# A minibinder for a lipocalin-like protein

The target is a lipocalin-like domain-containing protein from Flavihumibacter.

Target sequence: MNIKRNLLTAAILISVKLASAQDCKLHRTTDDFSGKPKVTTGFIEFDNAQLTIDATGREIDYFFVIRNRAANCIGDQSEALFQFAGVKTKIELRNTGGDNCNGFFHILMKGGQYTPAAVQKLSKMKVASITFTDRYGKKTIVELSPEQQDILLKASDCIAKEAKTLER

Starting binder: MLEFHRARARVYVEDSDGDREYQEYEVTVLGEVTEEQVLAEVAKYAGREKATILEFEVIAVLN

The predicted pose of the binder on its target:
């Protein structure tokens, strides 16, 4: 009786750990622009946006596709405000991509020998919400469910680790 | 099981002078191939130009 309950408890804990590991699968391909090796998360879905995180050489790109036609004109002054769960910490990152009205928002970061500071925070703290401000001052709020917070946290951690492997 | 797909996209591009031309891109899309994902991959490549997908087709599966 006690052995069966202990085995069930251990199996539950093992299953949770295995499920968490499966959320981190990265995919390798060749970057269409540079011809260099690339690692990608593929598209991660939120309620009103998509995200890919790509690593190529020394660069990590958080690419968002914002699904809000009322606020999808992105320019070089457009900003993303990341609010973390359970803490007052915030980071604000500017679009590094070109002007568009397709909701395309790039955060391209060059890390050199170590992980960019923003990626370090994103790999260690859960993001509760992301607020995009378009070039006209109009806002899109992307609220992350607890599951989506875990997915983004794990994806950021995995990309940060894998990008270091690419530079070696 | 997610697979990479090679897609060919015909796009309508407007340059900085307002001139419009057709361009053709081959992009790599992970998982399900939709117009939105193809446009997103073209945007990563083309960057700062306005592009409109006219049509696209999957031309290969990369394993």

Nothing here comes from a binding experiment; every structure and outcome is a prediction.

## The binder's loops and helix

What happens when E3→K reverses the charge of a binder loop residue that has no lasting contact with the target? The mutation is predicted to impair binding, so the starting design remains the incumbent. The mutant cannot be placed reliably on the target, which leaves no contacts to explain the result.

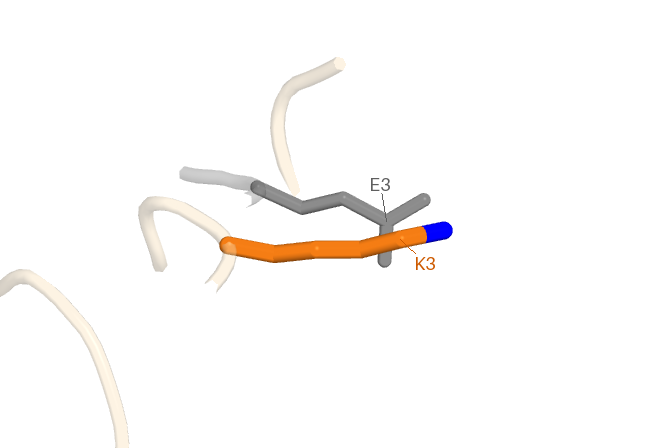
E3→K has no target residue near enough to draw; close-ups show old side chains in gray, new ones in orange and target residues in blue. Dashes in these pictures mark polar contacts in a single prediction; the text follows the consensus of the predictions, so the two can differ.

What does A51→L do in a binder loop, where the alanine just grazes target N102? It is predicted to be tolerated, and the incumbent stays. Leucine makes the same glancing contact, so its extra bulk apparently finds nothing to grip.

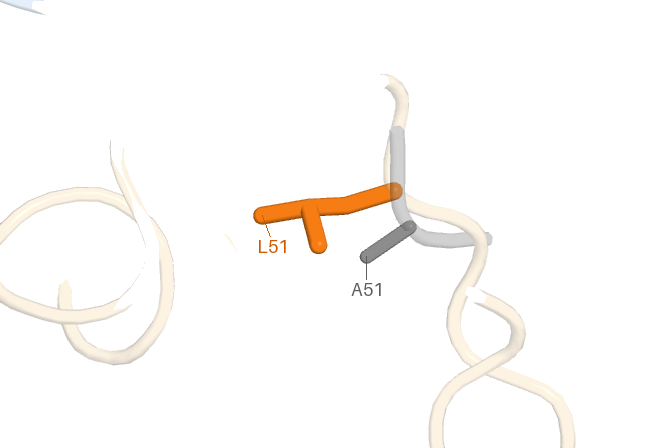
A51→L, with no target residue close enough to appear.

How does the binder's helix respond to L39→F + A43→G + E49→V? Both L39 and A43 rest against target F104, while E49 has no stable partner. The combination is predicted to improve binding greatly and becomes the incumbent.

The binder shifts on the target. Its F39 lies against target N102 and F104, its V49 meets target F33, and its G43 skims target F63, F104 and H106. Binder R48 gains packing with target F33 and a salt bridge to E59, and binder K44 settles against target T52, although binder A40 leaves target F63. Glycine may let the helix sit closer while the new hydrophobic side chains anchor it, but no single mutation can take the credit.

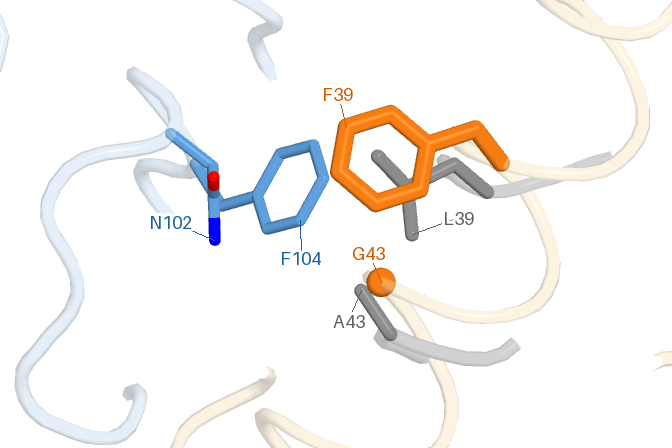
L39→F and A43→G beside target N102 and F104.

What follows from enlarging side chains with L2→F + K44→R + G47→Y? Binder loop residue L2 leans on target H27. In the helix, K44 forms a salt bridge with target D54, hydrogen-bonds to target T52 and lies along T52, F63 and H106, while binder G47 brushes target G97, G98 and H106. This design is predicted to be damaging and is set aside.

F2 retains the H27 contact, R44 keeps the polar bonds but loses packing against T52 and H106, and Y47 presses on G97 and H106. New contacts appear with target C101 and N102, yet binder R48 loses its salt bridge and V49 leaves target F33. The added bulk may unseat this end of the helix.

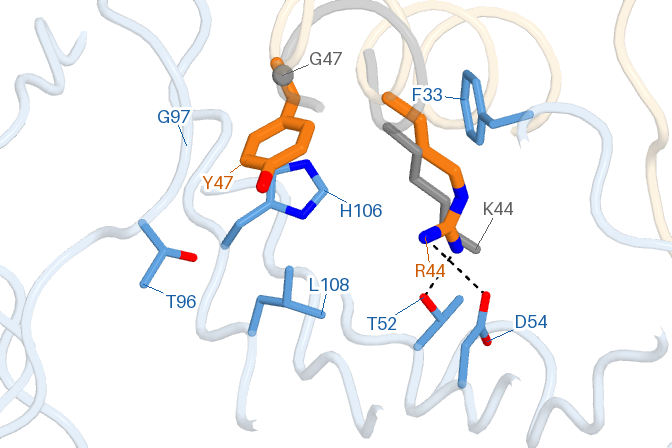
K44→R and G47→Y among target residues including T52, D54, G97 and H106.

## The binder's sheet and the helix beside it

What is the effect of L30→S, in the binder's second strand, where leucine rests on target H27? It is predicted to impair binding severely, and L30 is kept. Serine only grazes target G42, and binder F4 loses its contact with target T40. Leucine probably completes a nonpolar patch with F4 that a small polar side chain cannot sustain.

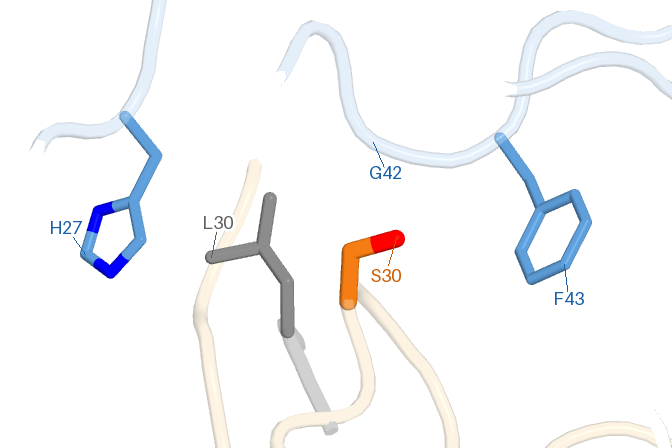
L30→S near target H27, G42 and F43.

How does G43→A + K44→L + A51→S fare? Binder G43 skims the target's aromatic cluster of F63, F104 and H106. K44 bonds to target T52 and D54, despite the nearby positive charge of target K38, and binder A51 lightly touches target D99. The design is predicted to be very damaging, so the incumbent stands.

A43 gains packing on F104 and a backbone hydrogen bond to H106, while S51 brushes target G98. L44 still meets F63 and H106 but cannot make lysine's polar bonds, and binder R48 leaves target F33. Depriving D54 of its charged partner is a plausible cause, though the mutations are not separated.

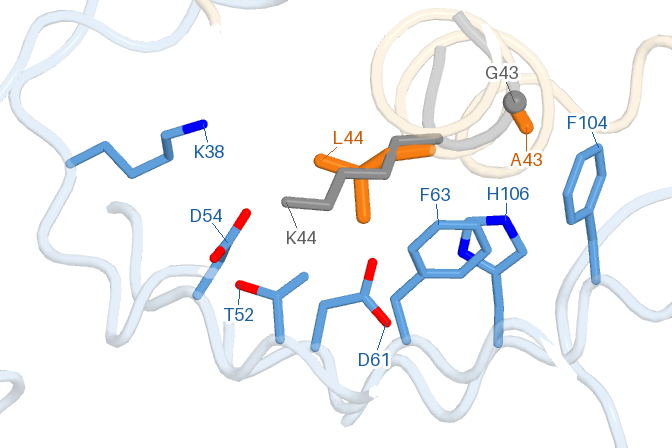
K44→L and G43→A with target residues including K38, T52, D54, F63, F104 and H106.

What does removing a methyl group with T28→S change? This threonine, in the binder's second strand, hydrogen-bonds to target D32 through both backbone and side chain. The mutation is predicted to be tolerated, without displacing the incumbent. Serine keeps only the backbone bond, suggesting that the side-chain bond adds little.

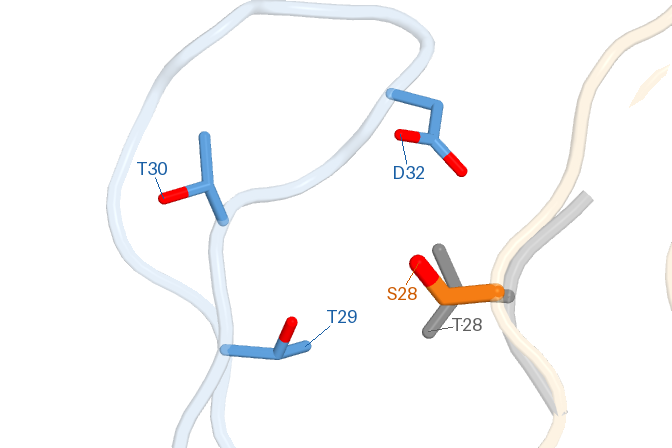
T28→S alongside target T29, T30 and D32.

What comes of G43→L + K50→Q + I53→T? Binder G43 faces the aromatic cluster, loop residue K50 hydrogen-bonds to the backbone of target T96, and I53, in the binder's third strand, grazes target N102 and F104. Together the mutations are predicted to impair binding greatly, and none is kept. No dependable arrangement of the complex emerges. Leucine may crowd the cluster, but there are no contacts to confirm this.

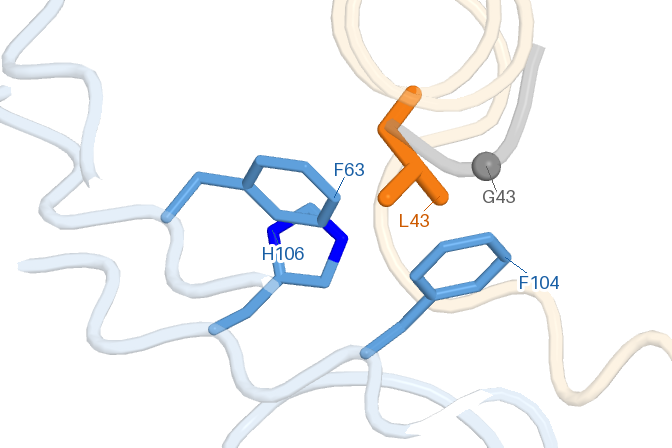
G43→L, overlaid on the incumbent's pose, with target F63, F104 and H106.

What does K50→Q do alone, replacing the lysine that bonds to the backbone of target T96? It is predicted to be highly damaging, and K50 stays. The binder shifts, leaving glutamine in faint contact with target C101 and N102. Binder R48 and V49 both lose target F33, and the salt bridge to target E59 disappears. Lysine seems to hold the end of the helix in place, and its loss could account for much of the previous result.

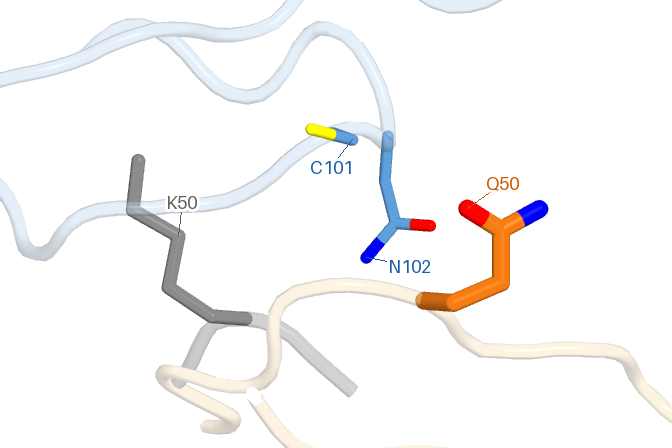
K50→Q near target C101 and N102, with the old binder overlaid on the new pose.

How do sheet and helix take V27→F + L30→I + E41→F? In the binder's second strand, V27 grazes target D32 and L30 rests on target H27; in its helix, E41 brushes target F43. The set is predicted to impair binding sharply and is discarded.

F41 now packs against F43 and some polar bonds form elsewhere, but F27 still hardly reaches D32, and I30 only skims target H27 and T40. Binder F4 loses target R28, T29 and T40. As with serine at position 30, a loosened sheet patch is a likely cost, although isoleucine cannot be singled out.

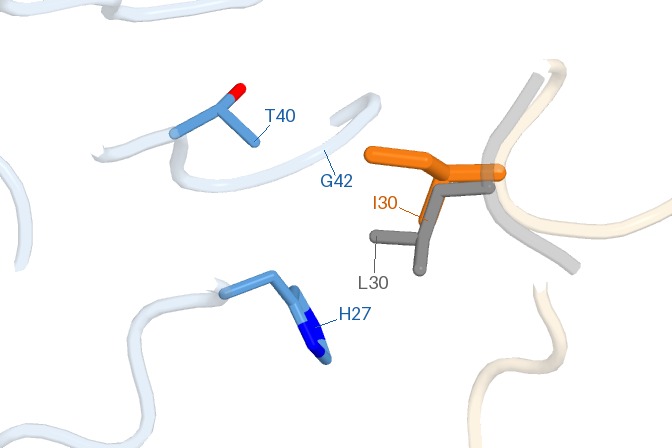
L30→I beside target H27, T40 and G42.

## The helix face and the region around target D32

What happens with A40→L, where the binder's helix presents an alanine to target F43? The mutation is predicted to be advantageous, giving a new incumbent. Leucine keeps F43 and also reaches target V65 and F104. Binder E36 loses its salt bridge to target R67, and binder Q37 leaves target F43, but covering more hydrophobic surface appears to outweigh both losses.

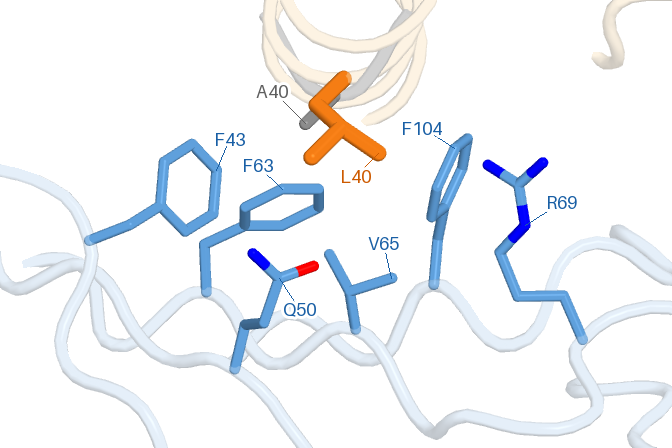
A40→L among target F43, Q50, F63, V65, R69 and F104.

What does R6→I do in the binder's first strand, where arginine forms a salt bridge with target D32? It is predicted to improve binding and joins the incumbent.

Isoleucine makes no persistent target contact, and the gains appear along the helix. Binder K44 and G47 form backbone hydrogen bonds to target H106 and G98 respectively, and binder R48 packs against H106. Meanwhile, binder F39 loses target R69 and G43 loses a backbone bond to H106. Isoleucine suits β-strands and may steady the fold or alter its seating. An exposed salt bridge is often worth little, because water competes for both charges.

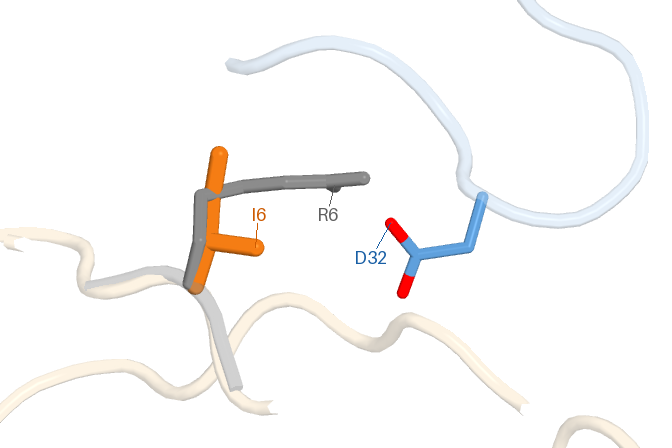
R6→I next to target D32.

## The target's aromatic residues and the adjoining loop

How does V49→W fare at the end of the binder's helix, where valine sits against target F33? It is predicted to be strongly damaging, so valine remains. Tryptophan also packs against F33, while binder K50 slides from target G97 to G98 and binder Y45 gains hydrogen bonds to target D31 and K38. These contacts do not readily explain so large a loss, though the bulky ring may fit awkwardly.

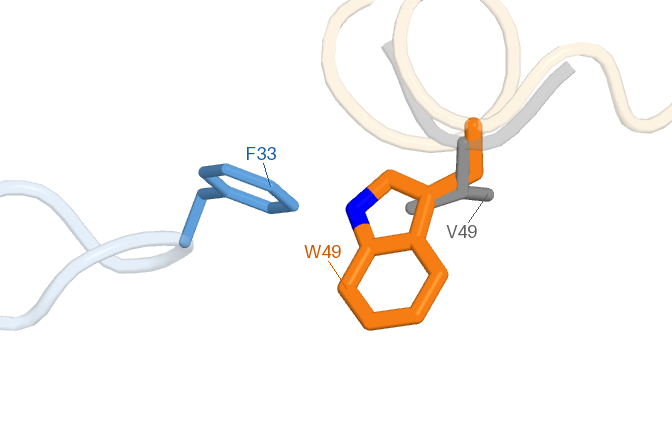
V49→W beside target F33.

What follows from G43→Y, where the binder's glycine lies lightly over target F63, F104 and H106? This mutation is predicted to impair binding severely and is not adopted.

Tyrosine packs against those rings and target N100, and hydrogen-bonds to N100 and the backbone of target G98. However, the binder moves. Despite gains elsewhere, its F39 loses target N102, its K44 loses the backbone bond to H106, and its Y45 leaves target D32. The ring probably wedges the helix out of position, showing that a residue can gain contacts at the expense of the whole interface.

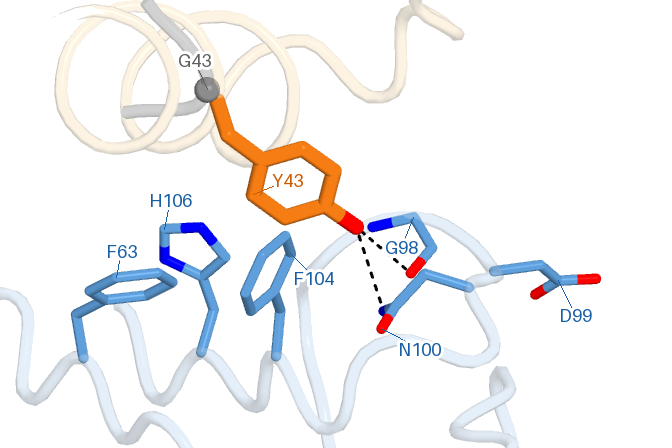
G43→Y with target F63, G98, D99, N100, F104 and H106, the old binder overlaid on the new pose.

What is the effect of Y45→Q, at a binder helix position that rests on target D32 and F33? It is predicted to be damaging, and the incumbent is unchanged. Glutamine merely grazes D32. A few contacts form elsewhere, but binder G47 loses its bond to target G98, and R48 comes away from target H106 and L108. Tyrosine's flat ring likely provides support that a flexible polar chain lacks.

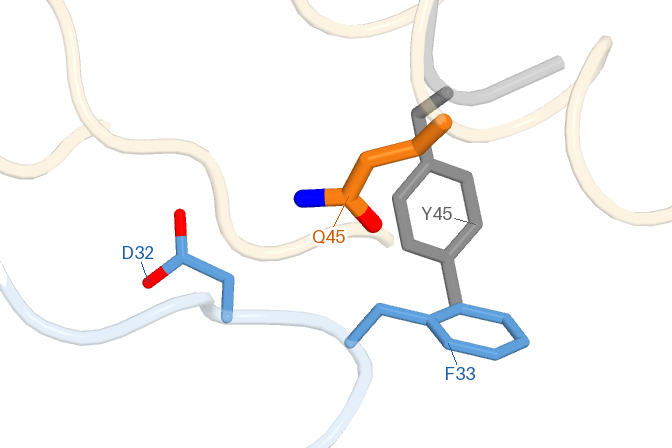
Y45→Q near target D32 and F33.

What does A51→L do in the present incumbent, where this loop alanine brushes target D99? Now it is predicted to be very damaging, and alanine is retained. The mutant has no reliable placement, so the cause is uncertain. Leucine is tolerated in the starting design, which suggests that the intervening mutations and the shift in pose leave it less room.

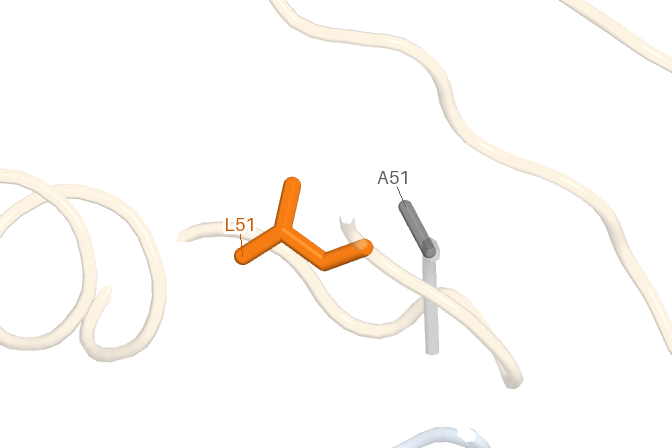
A51→L overlaid on the incumbent's pose, with no target residue near enough to draw.

## The whole interface

The best design carries R6→I + L39→F + A40→L + A43→G + E49→V. Together these are predicted to improve binding greatly over the start, and the interface is modelled with confidence.

Final binder: MLEFHIARARVYVEDSDGDREYQEYEVTVLGEVTEEQVFLEVGKYAGRVKATILEFEVIAVLN

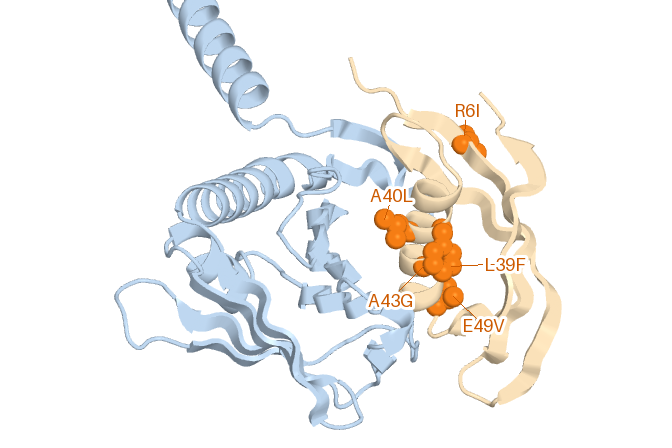
The final complex, with the target in pale blue, the binder in pale orange and side chains that differ from the start as orange spheres.

The predictions favor a helix fitted closely to the target's aromatic surface. Binder F39 and L40 supply large hydrophobic side chains around target F104, with L40 extending to F43 and V65. Binder position 43 is best kept small, as glycine is. Around target F33, the favored side chains are an aromatic Y45 and a compact V49.

They also favor positive side chains at particular binder positions: K44 for target T52 and D54, R48 for target E59, and K50 for the target loop at T96 and G97. On the binder's sheet side, L2, F4 and L30 gather around target H27, while the backbone at position 28 bonds to target D32. Position 6 does better with isoleucine than with a salt-bridging arginine.

The predictions argue against bulk at binder position 43, tryptophan at 49, glutamine at 45 or 50, serine at 30 and, in the final pose, leucine at 51. An added contact is best judged by what it does to the fit of the rest of the binder.